Designing a minibinder against a RelE/ParE family toxin

The site on this type II toxin-antitoxin system RelE/ParE family toxin from Actinomadura posed a mixed chemical problem. Nonpolar side chains lay beside charged ones and the backbone of a strand, so a binder had to cover a greasy surface while satisfying the polar groups around it.

The target sequence: MGGGGPTGGDVPRGGHALPARGNRVKIEWSPAAKRSAARFMRDQDGMCRLVAAIDRLADDPRPPDAFIRGEYHRLRIGPYRVMYLIQDQLITIDHVDRIADQGE

The starting minibinder, 83 residues long: DNKILTYKMTKKEFPKSFLRLLEIADKFGDEPANEAISRITSSGGLKEDKNGNIIVEIEIKKSEEVDKGVELFNEILEEVKKQ

Predicted structure:
Amino acid sequence: MGGGGPTGGDVPRGGHALPARGNRVKIEWSPAAKRSAARFMRDQDGMCRLVAAIDRLADDPRPPDAFIRGEYHRLRIGPYRVMYLIQDQLITIDHVDRIADQGE
Amino acid sequence: DNKILTYKMTKKEFPKSFLRLLEIADKFGDEPANEAISRITSSGGLKEDKNGNIIVEIEIKKSEEVDKGVELFNEILEEVKKQ
């Protein structure tokens, strides 16, 4: 976790211990998320960081740096954005996108 | 009682292995591939050591039969390491 962002998982520090393994939220990847993420696998370091950040969502589904719009949560990891949904003990990764910029 | 399976791989090997899982799950709807993806991204054990290697720790029940998703991931990783 060399690049794990300092913003992850700390907002509710006062009240809660880290979840026990039995309390971790399950993560599922939608078909669209699998297809969208596959487009970026040449960026090996970036994708490693993205998957690690998604893994941390199982411990902290609502990190303070996640943007919320309606039912969707959006987390930025480097040049990538991950859109996800939270339902009880399940996080569904909906889509992975790269922030467009000039020069791609 | 549970045990933790630990896999060590390079930053090149992990995305290749994970991409292969994503391709299998997307293209064929393969449940072992979906299970592997879920375990890797929900295990709480995706770590990086000081040399930049990726460590994947997956908890399984000690008395459990072979986990098909973990078995698939292991097979993929072994193939990627041979490259």
């Amino acid at each position: 976790m060399g690049g794990g962002g300092p913003t992850g998982g700390d907002v509710p520090r006062g009240g809660h211990a880290l979840p026990a393994r039995g309390n971790r939220v399950k993560i599922e990847w939608s078909p669209a998320a699998k297809r969208s993420a596959a487009r970026f696998m040449r960026d090996q370091d970036g994708m490693c960081r993205l998957v690690a950040a998604i893994d941390r969502l199982a411990d902290d589904p609502r990190p303070p740096d996640a943007f919320i719009r309606g039912e969707y949560h959006r987390l930025r990891i480097g040049p990538y954005r991950v859109m996800y949904l939270i339902q009880d003990q399940l996080i569904t990764i909906d889509h992975v996108d790269r922030i467009a910029d000039q020069g791609e | 009682d549970n045990k933790i399976l630990t896999y060590k791989m390079t930053k090149k090997e992990f995305p290749k292995s994970f991409l292969r899982l994503l391709e299998i799950a997307d293209k064929f709807g393969d449940e072992p591939a979906n299970e592997a993806i879920s375990r890797i991204t929900s295990s709480g054990g995706l770590k990086e050591d000081k040399n930049g290697n990726i460590i994947v720790e997956i908890e399984i029940k000690k008395s459990e039969e072979v986990d098909k998703g973990v078995e698939l991931f292991n097979e993929i990783l072994e193939e990627v390491k041979k490259q």

All complexes described here were computer models, and the binding outcomes were predicted from them rather than measured. Each mutant was made from the running best and compared with it.

1. Leu46→Met, in a binder loop, was expected to give a stronger binder and became the running best. Like leucine, methionine rested against target Val51, Ala52 and Asp55, but its backbone also hydrogen-bonded to Asp55, while binder Ser42 lost a backbone bond to target Arg24. The flexible side chain may have let the loop settle more favorably.

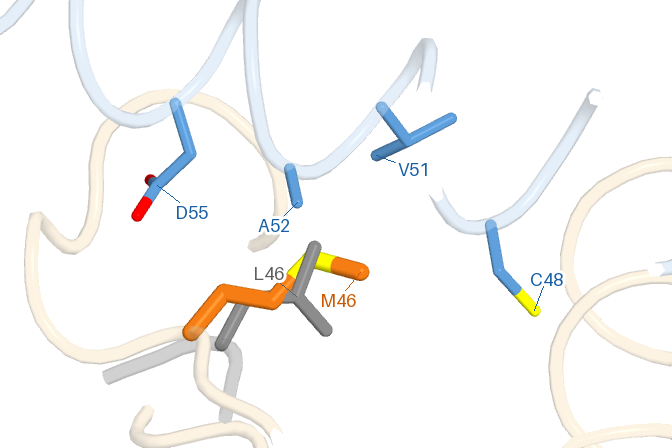
Leu46→Met, with the old side chain in gray, the new one in orange, and target Cys48, Val51, Ala52 and Asp55 in blue. The close-ups each come from a single predicted structure, whose polar contacts are dashed; a bond that most other predictions lack is treated as absent in the text.

2. Phe14→Met, in the binder's first helix, made for a much weaker predicted binder. The ring had lain against target Cys48 and Val51, and without it the complex could not be modeled reliably. Nonpolar character alone was apparently insufficient here.

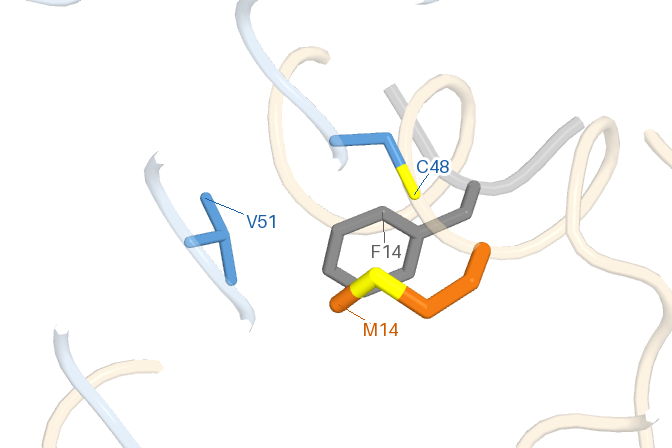
Phe14→Met beside target Cys48 and Val51.

3. With Ser43→Asn in the loop, a weaker binder was expected. Serine had hydrogen-bonded to target Asp55 through its hydroxyl, and to Arg24 and Asp55 through its backbone. The mutant's placement was uncertain, but the longer amide may have fitted this network poorly.

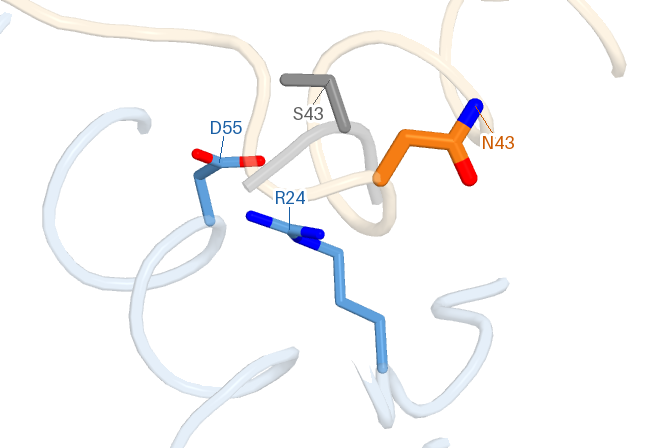
Ser43→Asn overlaid on the earlier design's pose, with target Arg24 and Asp55.

4. The Asn34→Met mutant, altered in the second helix, was expected to be a far weaker binder. Asparagine had hydrogen-bonded to target Lys34, a role for which methionine is poorly equipped. That loss was a plausible cause, although no dependable model of the new contacts emerged.

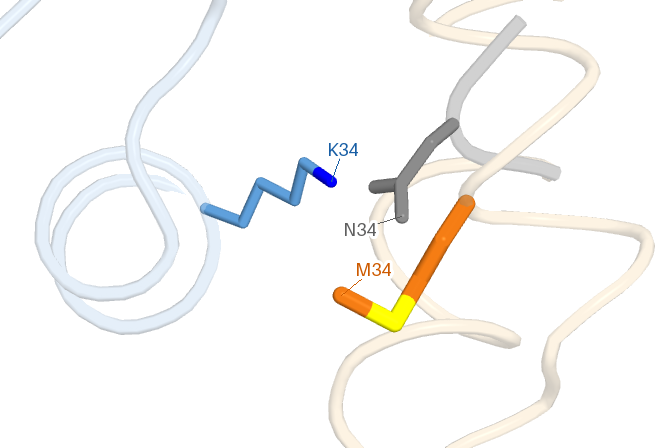
Binder Asn34→Met near target Lys34.

5. Ile40→Val, also in the second helix, left predicted binding about the same and was not kept. Both residues only grazed target Asp55, so removing a methyl group probably mattered little to the interface.

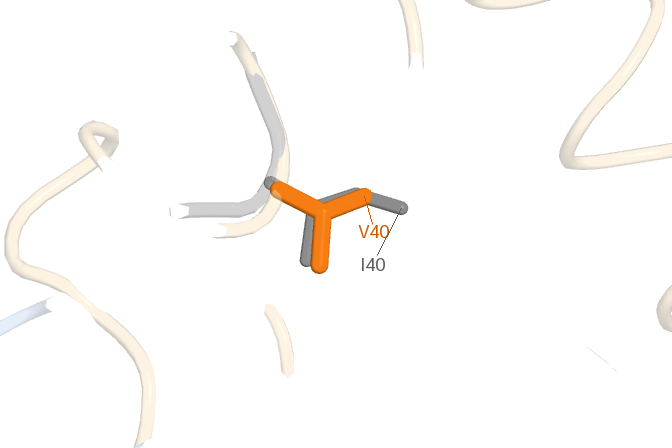
Ile40→Val, with no target residue near enough to be drawn.

6. A much weaker binder was expected from Ser38→His, in the same helix. Serine had hydrogen-bonded to the backbone of target Ile27, in a strand. The mutant had no trustworthy bound arrangement, perhaps because a ring could not fit where the small hydroxyl had approached the main chain.

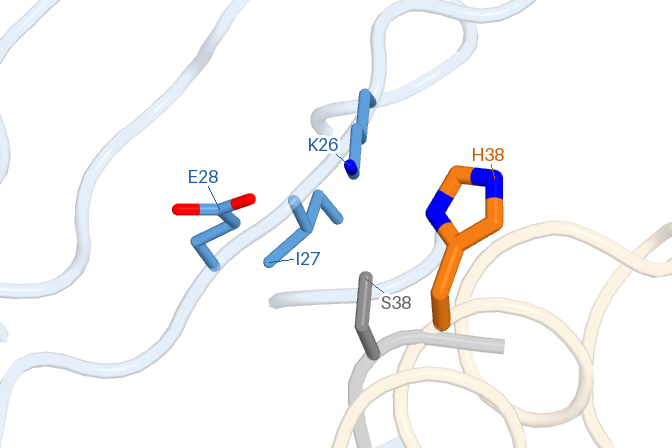
Ser38→His alongside target Lys26, Ile27 and Glu28.

7. Pro15→Val, in the first helix, was expected to give a much stronger binder and was carried forward. Proline had touched target Gln44 and Cys48, whereas valine touched Met41 and Gln44. Binder Glu59 gained a salt bridge to target Arg24, and binder Phe14 lost contact with Cys48. Valine may have helped by reaching the nonpolar methionine, or by restoring the backbone NH that proline lacks.

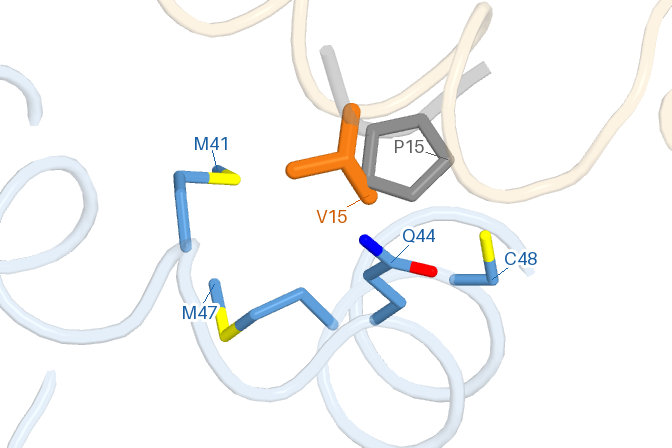
Pro15→Val among target Met41, Gln44, Met47 and Cys48.

8. Lys11→Pro, in the same helix, produced a far weaker predicted binder. Lysine had formed a salt bridge with target Asp45 and leaned on Cys48, but proline scarcely reached either. Binder Ser42 also lost its backbone bond to target Asp55. The missing charge probably hurt, and proline may have strained the helix too.

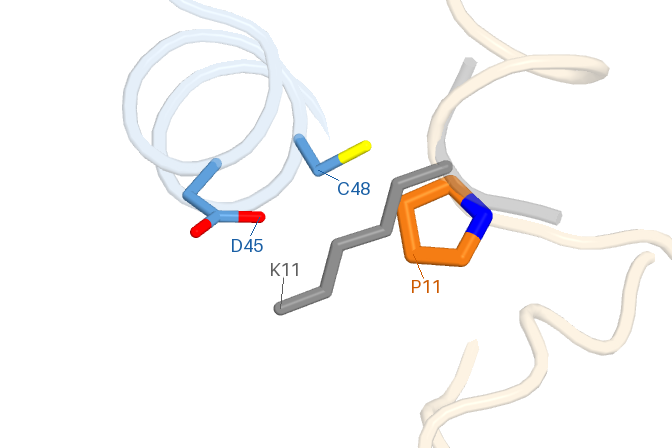
Lys11→Pro with target Asp45 and Cys48.

9. The Leu19→Lys mutant, also changed in the first helix, was expected to be a stronger binder and became the running best. Lysine kept leucine's contacts with target Ala38 and Met41, presumably through its hydrocarbon stem. Binder Phe14 regained target Cys48, and binder Ser42 settled against target Ile27. No new salt bridge appeared, so the benefit may have been indirect.

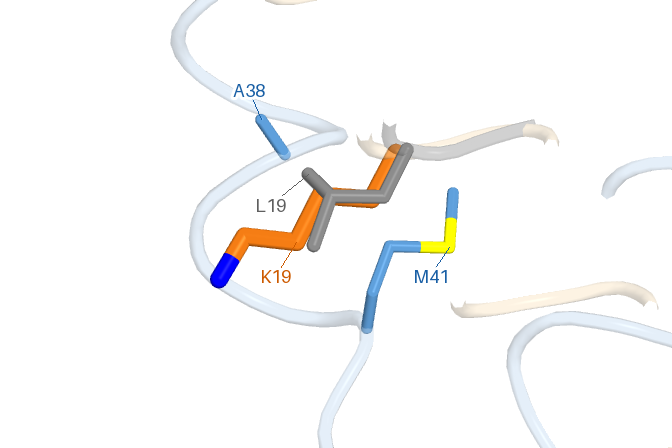
Leu19→Lys next to target Ala38 and Met41.

10. After Asp26→Tyr, further along that helix, the binder was expected to be about as strong as before, and aspartate stayed. Tyrosine gave up the salt bridge to target Arg35 but lay against both Lys34 and Arg35, while binder Ser42 lost its packing with target Ile27. The gains and losses seemed to cancel.

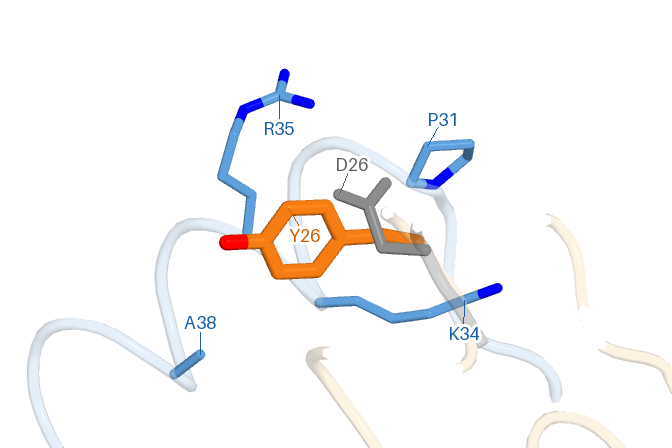
Asp26→Tyr near target Pro31, Lys34, Arg35 and Ala38.

11. Met46→Val, in the loop, was expected to yield a weaker binder. Valine preserved the contacts with target Ala52 and Asp55, including the backbone bond, but no longer reached Val51. Binder Ser42 also lost its backbone bond to Asp55. Since leucine and methionine had both reached Val51, valine was probably too short.

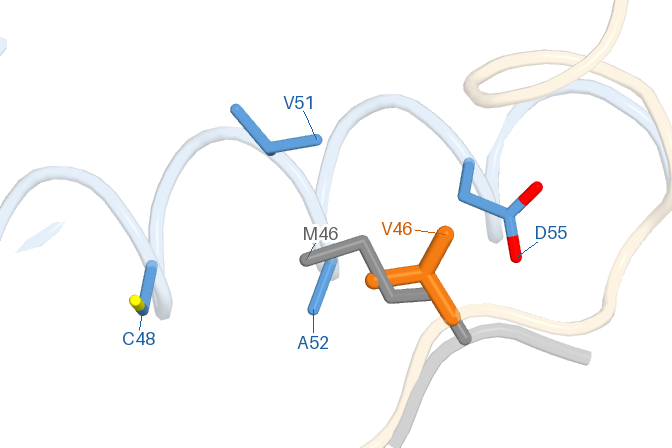
Met46→Val with target Cys48, Val51, Ala52 and Asp55.

12. Asp26→Phe gave a binder of similar predicted strength and was not adopted. Like tyrosine, phenylalanine traded the salt bridge for packing along target Lys34 and Arg35, and binder Ser42 again eased off target Ile27. Either ring could apparently stand in for the charge pair.

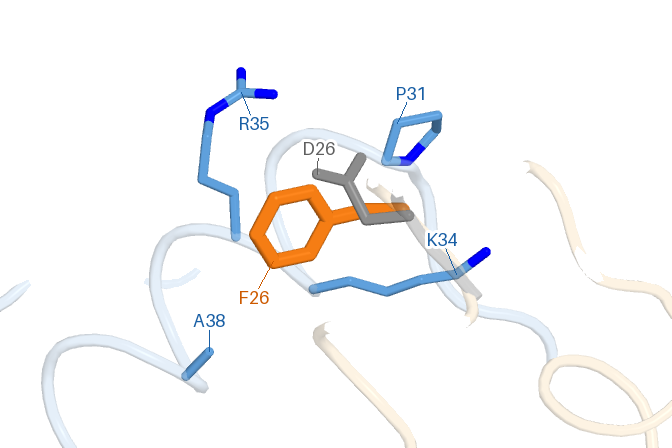
Asp26→Phe beside target Pro31, Lys34, Arg35 and Ala38.

13. The loop mutant Gly44→Leu was expected to be a much weaker binder. The backbone bonds from binder positions 44 and 45 to target Asp55 disappeared, and leucine merely brushed target Arg24. New contacts from binder Thr41 to target Ile54 and binder Met46 to target Cys48 did not compensate. Glycine likely allowed a loop shape that leucine could not adopt.

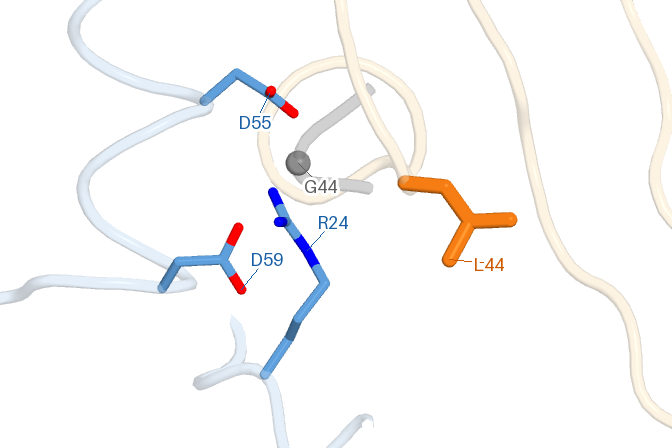
Gly44→Leu with target Arg24, Asp55 and Asp59.

14. From Leu22→Gln, in the first helix, a far weaker binder was expected. Leucine had nestled among target Trp29, Lys34, Ala37 and Ala38. The mutant could not be placed with confidence, but burying a polar amide on this largely nonpolar patch was probably costly.

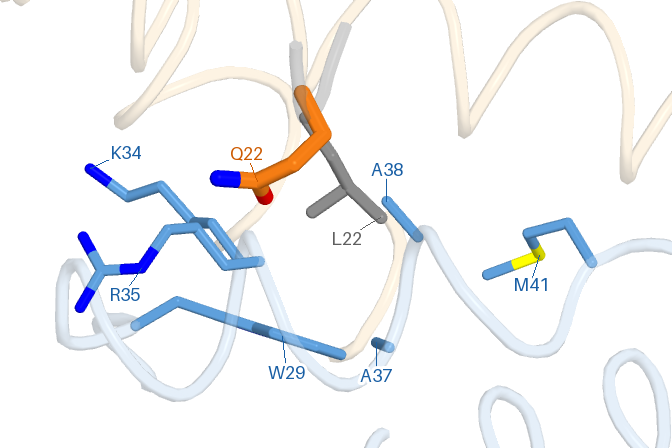
Leu22→Gln overlaid on the earlier design's pose, with target residues including Trp29, Lys34, Ala37 and Ala38.

15. Phe14→Ile was expected to make a much weaker binder. Isoleucine lost target Val51 and hardly met Cys48. Binder Lys19 also lost target Ala38, and binder Leu22 lost target Trp29 and Ala37, although binder Glu35 gained a salt bridge to target Lys26. Together with the methionine mutant, this suggested that the ring helped seat the whole first helix.

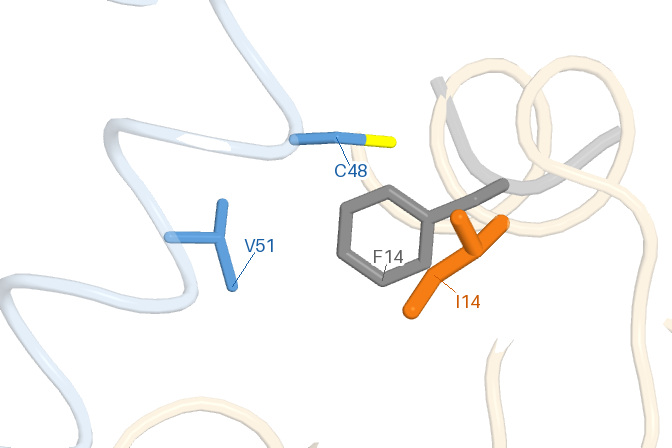
Phe14→Ile next to target Cys48 and Val51.

16. Gly45→Asn, in the loop, left the expected binding strength essentially unchanged, and glycine was retained. The backbone bond to target Asp55 survived, suggesting that this position had room for a side chain.

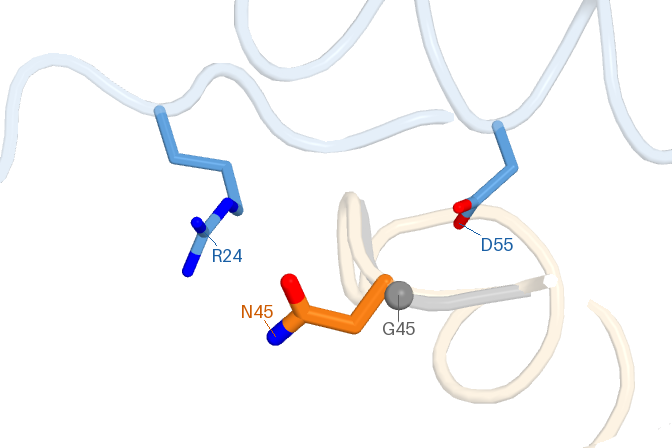
Gly45→Asn near target Arg24 and Asp55.

17. Ile54→Phe, in the binder's third strand, was expected to give a comparable binder and was not kept. The ring maintained isoleucine's contact with target Cys48 and added Ala52. The contacts did not explain why this brought no gain.

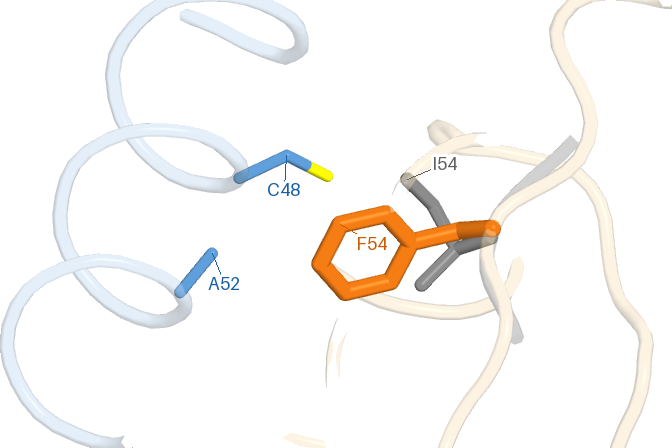
Binder Ile54→Phe with target Cys48 and Ala52.

The best design overall carried Pro15→Val/Leu19→Lys/Leu46→Met. Its interface was modeled with confidence, and it was expected to be a much stronger binder than the starting design.

Its sequence: DNKILTYKMTKKEFVKSFKRLLEIADKFGDEPANEAISRITSSGGMKEDKNGNIIVEIEIKKSEEVDKGVELFNEILEEVKKQ

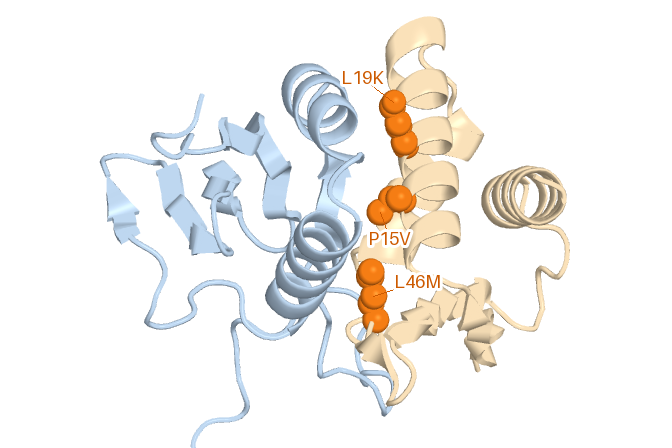
The final complex, with the target in pale blue, the binder in pale orange, and side chains that differ from the start as orange spheres.

Against this target, the predictions favored a first helix with an aromatic ring at binder position 14 for target Cys48 and Val51, leucine at 22 for the patch around target Trp29, and lysine at 11 opposite target Asp45. Valine at 15 and lysine at 19 were preferred beside target Met41. In the second helix, they favored the compact hydrogen-bonding residues Asn34 and Ser38, facing target Lys34 and the Ile27 backbone respectively. The loop did best with small Ser43 and Gly44 bonding to target Asp55, and with a long, flexible Met46 reaching target Val51.

Binder positions 26, 40, 45 and 54 tolerated the changes tried without improving. The predictions argued against proline at 11 or 15, nonaromatic replacements at 14, a polar amide at 22, a nonpolar residue at 34, added bulk at 38, 43 or 44, and a short side chain at 46.